A loop phenylalanine was the most distinctive residue of the site, with side chains from the nanobody's framework, CDR2 and CDR3 gathered around its ring. It belonged to the target, a DUF4333 domain-containing protein from Helicobacter. All structures and changes in binding reported here were computed, not measured.

Target sequence: MKKLGAFVMSVVVTGMLSGCFDSTPSCDNKVITQHLNDVLTELYKNVATFSLSEYKTERVDDNAKKVTCQAKISVTAFGQTNTDILRYTAQNTGKDIEVEILDD

Starting nanobody: QVQLQESGGGLVQPGGSLRLSCAASGFFLSFPTQNWVRQAPEKGLEWVSAILLPSGFTYYKDSVKGRFTVSRDNAKNTLYLQMNSLKPEDAAQYYCAKASDESPFDFDYRGQGTQVTVSS

A model of the two together, with the target as the first chain:
Amino acid sequence: MKKLGAFVMSVVVTGMLSGCFDSTPSCDNKVITQHLNDVLTELYKNVATFSLSEYKTERVDDNAKKVTCQAKISVTAFGQTNTDILRYTAQNTGKDIEVEILDD
Amino acid sequence: QVQLQESGGGLVQPGGSLRLSCAASGFFLSFPTQNWVRQAPEKGLEWVSAILLPSGFTYYKDSVKGRFTVSRDNAKNTLYLQMNSLKPEDAAQYYCAKASDESPFDFDYRGQGTQVTVSS
């Protein structure tokens, strides 16, 4: 049984103007996946290690330029590894790509 | 700062069940780990279980796997430990705790604890 509080973490990506403002982002976009890695690295610090893989699109909202995504996450802590699905959203706000990890 | 209050302990027969609660204030449920630890007489602190954010993965000491379930309710700022199939060796003072940033088995914060007693 899993239950998480929602983490709303935004990364402002500036200086990447070409192509960033014209479409709904893909779930495996390198800017998005790097942001996920940075957030999780800072969160887990010395408590756990993790890996992300197998990115999938759950839902697309082209009007909002927002995609709901899944990724396989493996987390090793306390000498044990657990694997499950991490859900997140990515939204092109016109200036930035905003990423939010979902609690489900 | 952070205040933790454990409750739900008591006397139970072998094979019985108890549900422990850890009422938290402040930012305890925002830490990357929330832990249950226990201490039996003349023993040091023993790690029992943890839940890890944001994944919500749960981790258990081998001797309690399949019997204990850790969970949380963010709306109530509460961490829980459901203990089923209790054994005499589970008798201890139980604490909720935050691990240090340096080691998952060094604990910076804990409450006063709640006593679990298992006897016929």
């Amino acid at each position: 049984m899993k239950k998480l509080g929602a983490f709303v973490m935004s990364v402002v990506v500036t200086g990447m103007l070409s192509g960033c403002f014209d479409s709904t982002p893909s779930c495996d976009n390198k800017v998005i996946t790097q942001h996920l890695n940075d957030v999780l690295t800072e969160l887990y610090k010395n408590v756990a290690t993790f890996s992300l893989s197998e990115y999938k699109t759950e839902r697309v909202d082209d009007n909002a330029k927002k995609v709901t995504c899944q990724a396989k996450i493996s987390v090793t802590a306390f000498g044990q590894t657990n694997t499950d699905i991490l859900r997140y959203t990515a939204q092109n706000t016109g200036k930035d790509i905003e990423v939010e990890i979902l609690d489900d | 700062q952070v205040q933790l209050q454990e409750s739900g302990g008591g006397l139970v027969q072998p094979g019985g069940s108890l549900r422990l609660s850890c009422a938290a204030s402040g930012f305890f449920l925002s830490f990357p780990t929330q832990n249950w630890v226990r201490q039996a007489p003349e023993k040091g602190l023993e790690w029992v279980s943890a839940i890890l954010l944001p994944s919500g993965f749960t981790y258990y000491k081998d001797s309690v796997k399949g019997r204990f379930t850790v969970s949380r309710d963010n709306a109530k700022n509460t961490l829980y430990l459901q203990m089923n199939s209790l054994k005499p060796e589970d008798a201890a003072q139980y604490y909720c705790a935050k691990a240090s940033d340096e080691s998952p088995f060094d604990f910076d914060y804990r409450g006063q604890g709640t006593q679990v007693t298992v006897s016929s």

Numbering ran sequentially along each chain, without an antibody scheme. Initially, the target's Phe78 was surrounded by binder residues Trp47, Ala50, Tyr59, Pro104 and Phe105. Binder residues 57 to 60 followed the target strand containing Gln80 and Asn82, while residues 52 to 54 lay by the helical Tyr44.

## Variant 1: A99S

The model predicted improved binding for A99S, which became the incumbent. In CDR3, Ala99 had made no lasting contact, and serine only grazed the target's Val47 and Phe78. Nearby, however, binder Asp101 gained packing against target Lys45 and a backbone hydrogen bond with Asn46. The small polar side chain may therefore have acted indirectly, by settling the loop.

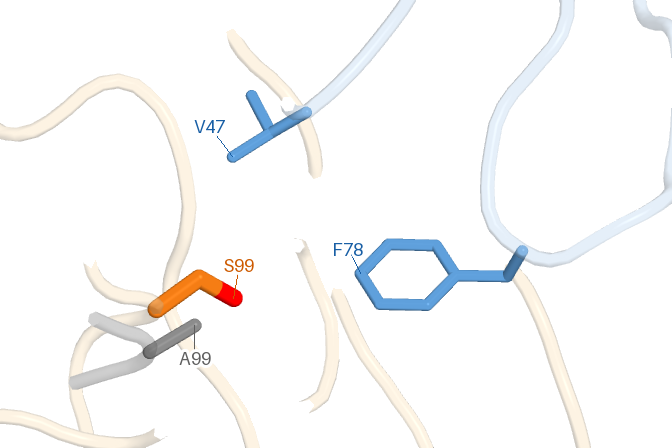
A99S, with the old side chain in gray, the new one in orange, and target Val47 and Phe78 in blue. Each close-up shows one of several predicted models, with close polar atoms joined by dashes; the text follows the consensus of the predictions, so the two can differ.

## Variant 2: P54F

For the P54F variant, predicted binding strength persisted, and proline was kept. This CDR2 proline had rested against target Phe7, Leu40, Leu43, Tyr44 and Ile101. Phenylalanine retained Phe7, Leu43 and Ile101, while binder Leu52 and Leu53 lost some packing. The hydrophobic patch apparently accepted a larger ring without rewarding it.

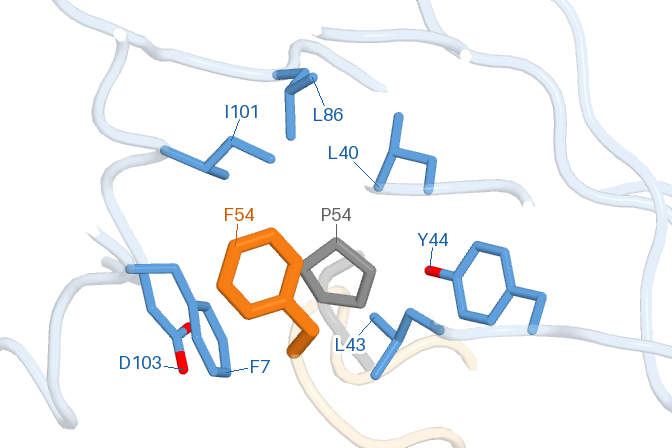
P54F among target residues including Phe7, Leu40, Leu43, Tyr44 and Ile101.

## Variant 3: P104V

Between P104V and the incumbent, the predicted advantage went to the incumbent. Valine touched target Val47 and Phe78 just as the CDR3 proline had. However, binder Asp101 lost its backbone bond to Asn46, and Leu53 left target Phe7. Proline restricts the backbone, and probably helped hold CDR3 in shape.

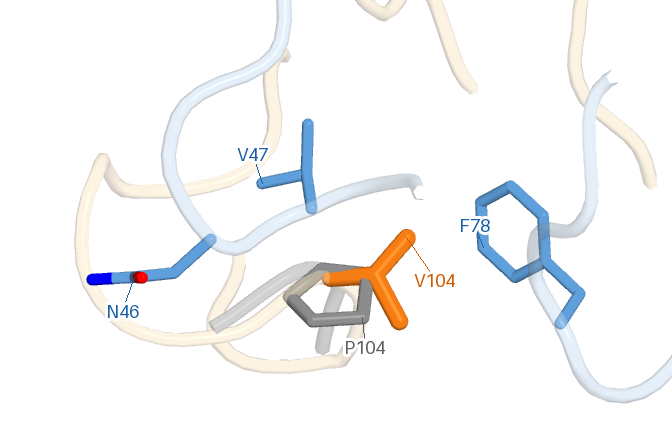
P104V beside target Asn46, Val47 and Phe78.

## Variant 4: Y59H

Modelling of Y59H indicated impaired binding. In CDR2, Tyr59 had hydrogen-bonded to the backbone of target Val75 and lain against Ala77, Phe78, Gln80 and Asn82. Histidine bonded instead to Gln80 and the Ala77 backbone and no longer reached Asn82, which also lost its bond to binder Thr58. Despite some new packing elsewhere, the shorter ring seemed less able to secure CDR2 along the strand.

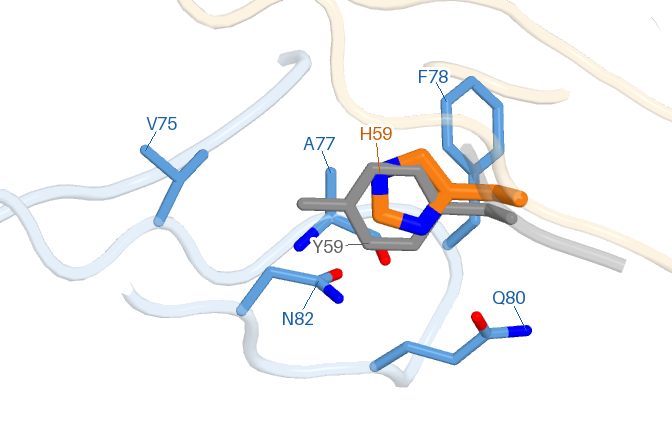
Y59H with target Val75, Ala77, Phe78, Gln80 and Asn82.

## Variant 5: L52I

With L52I, computed binding held steady, and leucine stayed. Both isomers met target Tyr44 from CDR2, but isoleucine exchanged Val75 for Phe78, and binder residues 53 and 54 parted from target Phe7. An aliphatic residue of equal size appeared to serve about equally well.

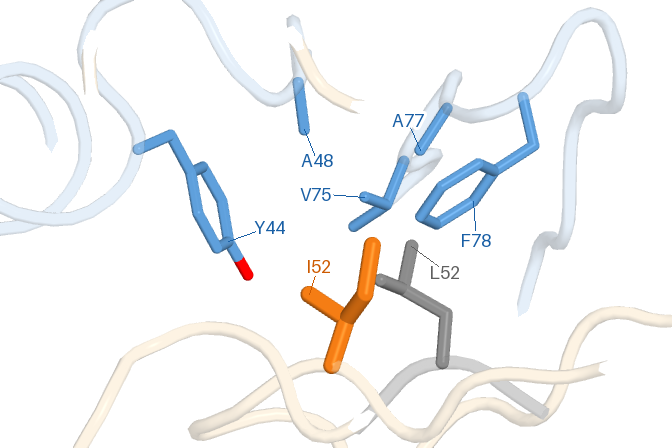
L52I near target Tyr44, Ala48, Val75, Ala77 and Phe78.

## Variant 6: F57H

F57H tied with the incumbent in predicted binding and was not adopted. Phe57 of CDR2 had covered target Val75, Asn82, Thr83 and Asp84. Histidine kept Asn82 and Asp84 and hydrogen-bonded to the latter, but the bonds from binder Thr58 to Asn82 and Tyr59 to Val75 disappeared. The new polar contact may have offset these losses.

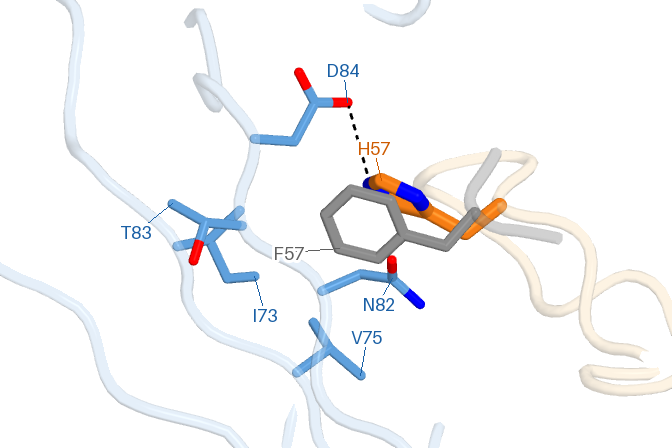
F57H against target Ile73, Val75, Asn82, Thr83 and Asp84.

## Variant 7: L53R

The model returned greatly improved binding for L53R, and this CDR2 replacement was carried forward. Leucine had touched target Leu4 and Phe7. Arginine gave up Leu4, kept Phe7 and the backbone bond to Tyr44, and formed a salt bridge with Asp103. Neighbouring packing shifted too: binder Pro54 reached Asp103 and Phe57 reached Ile73, while Leu52 loosened from Tyr44 and Val75. Pairing a positive charge with the acidic loop residue was the likeliest source of the gain.

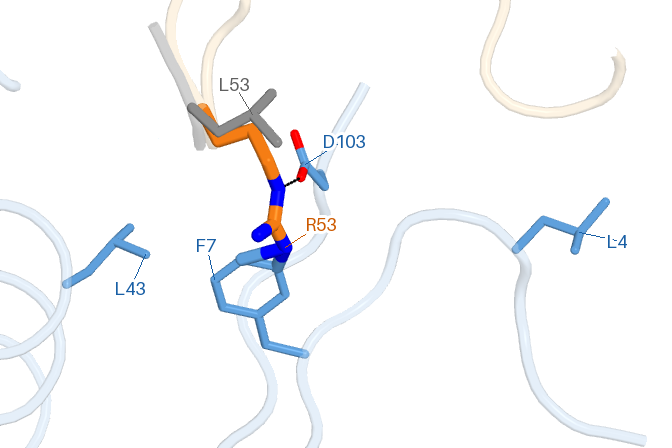
L53R with target Leu4, Phe7, Leu43 and Asp103.

## Variant 8: T33R

For the T33R variant, predicted binding strength shrank sharply. Thr33 of CDR1 had sat against target Val47. Arginine reached Phe78 as well, but the backbone bond between binder Asp101 and target Asn46 was lost. A long, charged side chain was probably ill suited to this nonpolar spot and may have displaced CDR3.

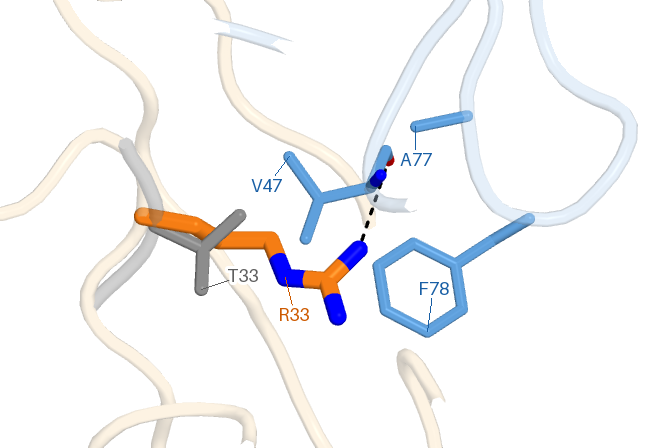
T33R beside target Val47, Ala77 and Phe78.

## Variant 9: T58L

Comparison of T58L with the incumbent gave a predicted tie, so threonine remained. Either CDR2 residue bonded to target Asn82 through its backbone, and the only addition was firmer contact between binder Ser99 and target Val47. A main-chain interaction would plausibly be indifferent to this side-chain exchange.

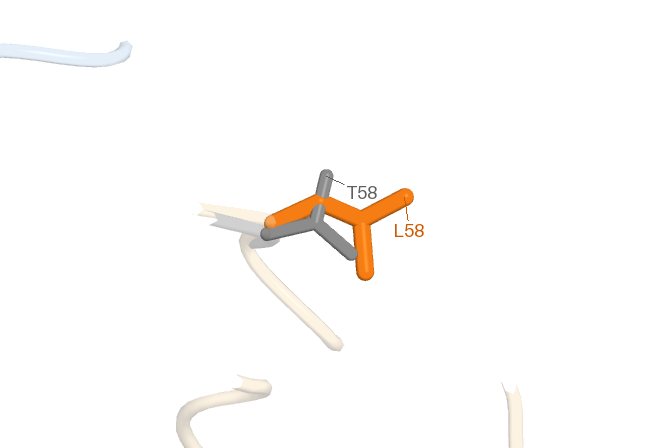
T58L, with no target residue near enough to be drawn.

## Variant 10: S55Y

Model output for S55Y showed impaired binding. Ser55 of CDR2 had only skimmed target Ile73, Ile85, Leu86 and Asp103. Tyrosine pressed against Leu86, Leu102 and Asp103, hydrogen-bonded to the backbones of Arg87 and Leu102, and bonded to Asp103 through its own backbone. Meanwhile, binder Pro54 lost target Leu40 and Ile101, and Phe57 lost Ile73. The bulky ring seemed to gain its contacts at the expense of more valuable hydrophobic packing.

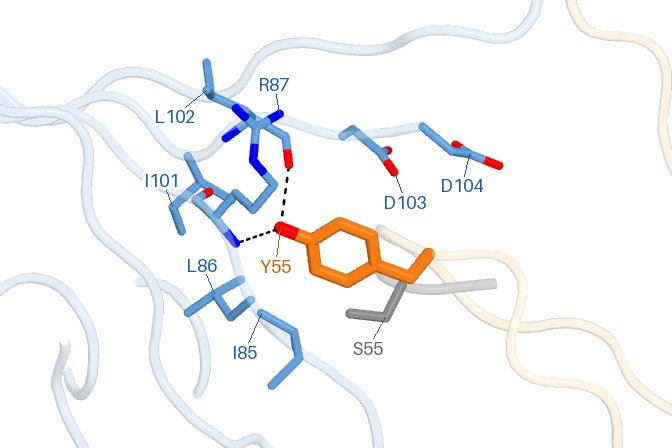
S55Y among target residues including Leu86, Arg87, Leu102 and Asp103.

## Variant 11: R53V

With R53V, computed binding weakened. Valine preserved this CDR2 position's contact with target Phe7 and its backbone bond to Tyr44, but could not form the salt bridge to Asp103. Binder Pro54 also traded Asp103 for Tyr44. The result supported the charge pair as the reason for arginine's benefit.

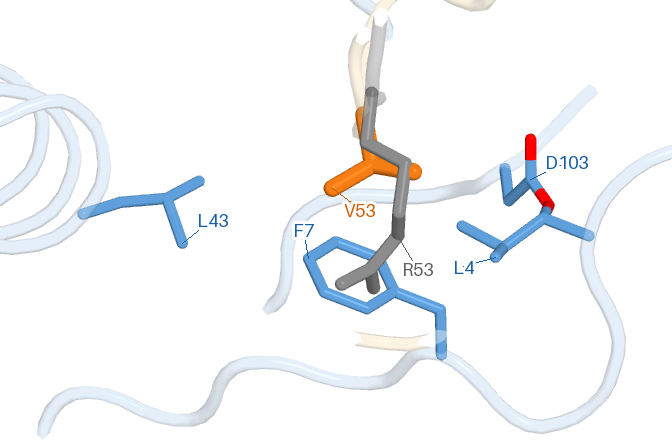
R53V with target Leu4, Phe7, Leu43 and Asp103.

## Variant 12: S55T

Against the incumbent, S55T held the predicted advantage and took its place. Like serine, threonine made only glancing contact from CDR2 with target Ile73, Ile85, Leu86 and Asp103, and it also brushed Asp104. These contacts did not explain the gain, although the branched side chain may have steadied the turn.

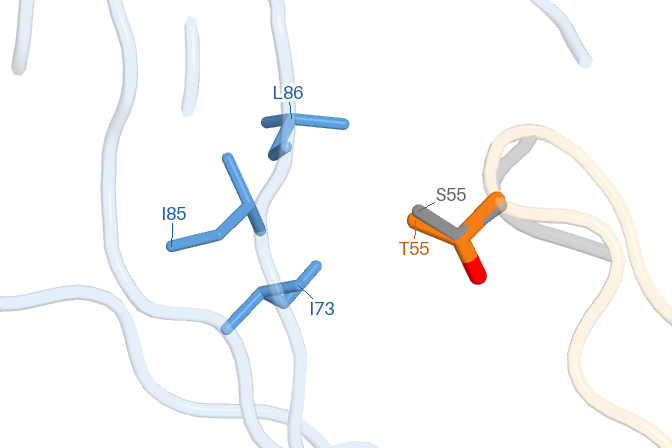
S55T near target Ile73, Ile85 and Leu86.

## Variant 13: R53L

The model predicted impaired binding for R53L, a return to the original CDR2 residue. The backbone bond to target Tyr44 survived, and binder Pro54 gained packing there, but the Asp103 salt bridge was gone. As with valine, nonpolar contact apparently could not make up for the missing charge.

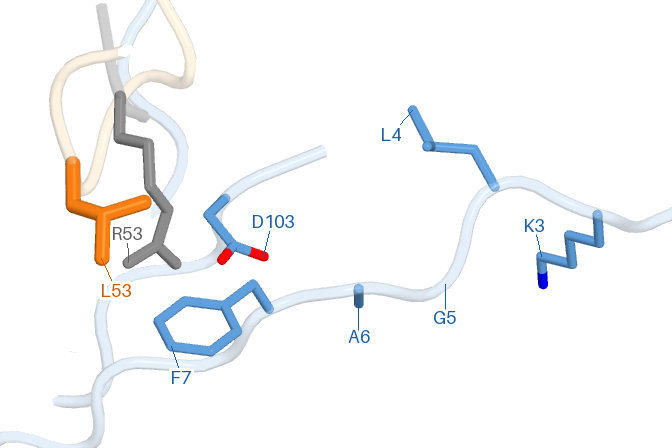
R53L with target Lys3 to Phe7 and Asp103.

## Variant 14: T55K

For the T55K variant, expected binding strength was maintained, and threonine was kept. Where threonine had hovered at the surface, lysine lay along target Asp84, Ile85 and Leu86 and hydrogen-bonded to the Ile85 backbone. Unlike tyrosine, it cost its CDR2 neighbours no contacts. The price of ordering a flexible chain may have cancelled what it added.

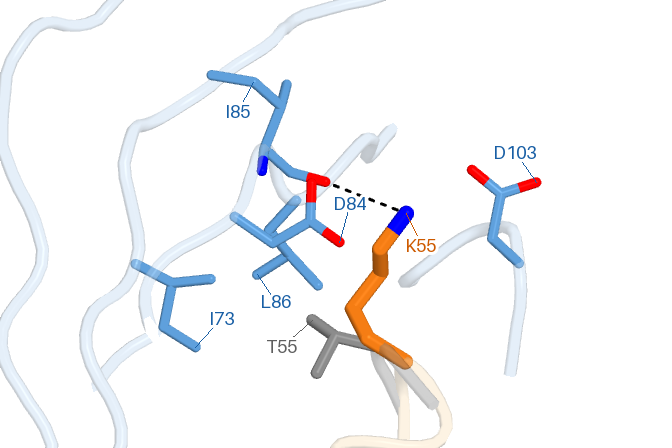
T55K beside target Ile73, Asp84, Ile85, Leu86 and Asp103.

## Variant 15: F105Y

F105Y drew level with the incumbent in predicted binding and was not retained. Both CDR3 rings rested on target Phe78, and binder Pro54 picked up target Leu86. The added hydroxyl found no hydrogen-bond partner on the target, suggesting that the ring supplied the useful contact.

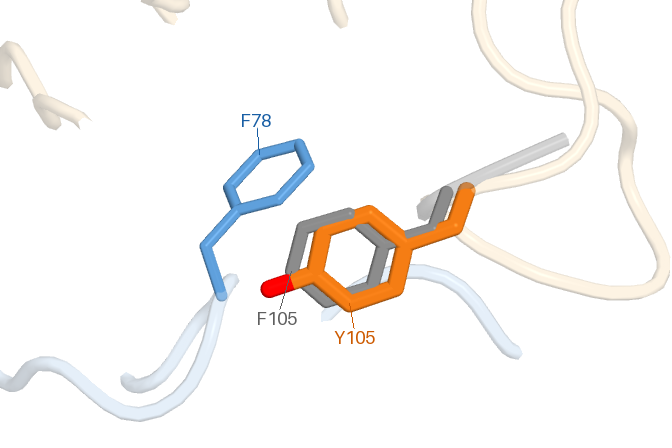
F105Y against target Phe78.

## Variant 16: P104W

Modelling of P104W gave poorer binding. Tryptophan kept proline's contacts with target Val47 and Phe78 and added Ala77. Binder Asp101 gained a salt bridge to target Lys45 but lost its backbone bond with Asn46. Valine had broken the same bond, so CDR3 geometry probably mattered more here than added surface.

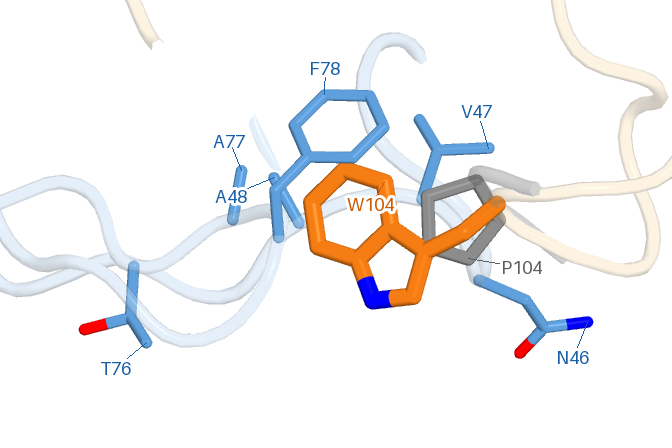
P104W among target residues including Asn46, Val47, Ala77 and Phe78.

## Variant 17: L52W

With L52W, predicted binding strength fell steeply. In the incumbent, Leu52 of CDR2 sat loosely among target Tyr44, Ala48, Val75, Ala77 and Phe78. Tryptophan lay firmly against Tyr44, Val47 and Ala48 with no losses elsewhere, so the contacts alone did not account for the decline. Since isoleucine had been tolerated, the indole may have been too large for the space.

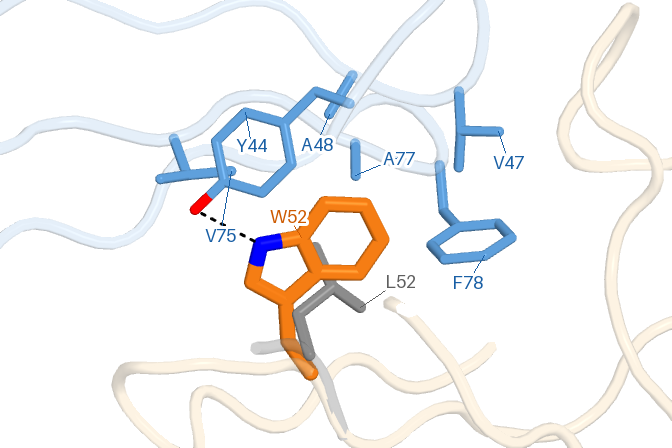
L52W with target Tyr44, Val47, Ala48, Val75, Ala77 and Phe78.

## Variant 18: R53K

R53K against the incumbent was a predicted tie, and arginine stayed. Lysine reproduced both the backbone bond to target Tyr44 and the salt bridge with Asp103. Together with the leucine and valine results, this suggested that the CDR2 position needed a positive charge on a long side chain, which either residue could provide.

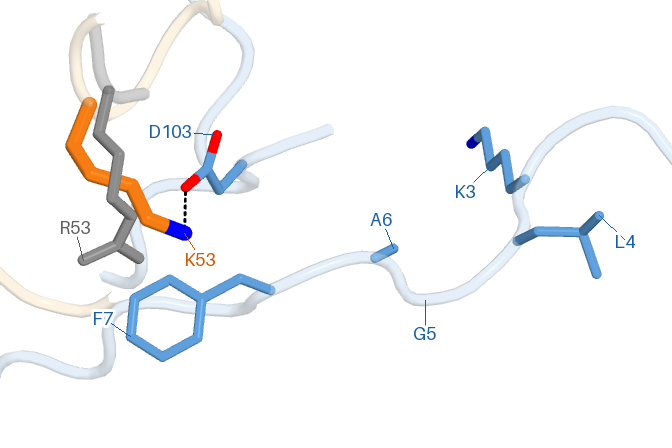
R53K with target Lys3 to Phe7 and Asp103.

## Final design and site preferences

The best design combined A99S, L53R and S55T. It was predicted to bind far better than the starting nanobody, and its interface was modelled with confidence.

Final sequence: QVQLQESGGGLVQPGGSLRLSCAASGFFLSFPTQNWVRQAPEKGLEWVSAILRPTGFTYYKDSVKGRFTVSRDNAKNTLYLQMNSLKPEDAAQYYCAKSSDESPFDFDYRGQGTQVTVSS

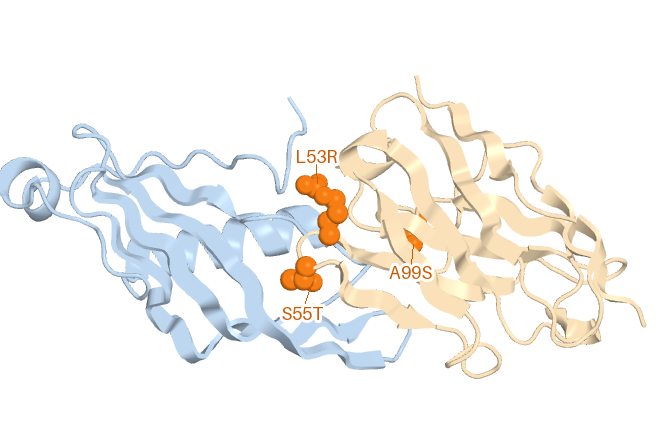
The whole final complex, with the target in pale blue, the binder in pale orange, and side chains that differ from the start as orange spheres.

The predictions most clearly favored arginine or lysine at binder position 53, opposite target Asp103. In the final complex, the adjacent Asp104 also formed a salt bridge with framework Arg72 and a backbone bond with Pro54. Along the target strand, they favored Tyr59 over histidine, alongside backbone hydrogen bonds from binder residues 58 and 60. Around target Val47 and Phe78, they favored a largely nonpolar enclosure that included Thr33, Pro104 and an aromatic ring at 105, completed by the untested Trp47 and Ala50. Small hydroxyl-bearing residues suited the margins, with serine at 99 and threonine at 55, where lysine did about as well. Position 52 took a medium aliphatic residue, while 54, 57 and 58 each tolerated the one alternative tried.

The predictions disfavored nonpolar residues at 53, arginine at 33, large aromatic rings at 52 or 55, and the loss of proline at 104. Extra contacts were a poor guide to predicted binding, especially when they came at the cost of neighbouring packing or of the backbone bond between binder Asp101 and target Asn46.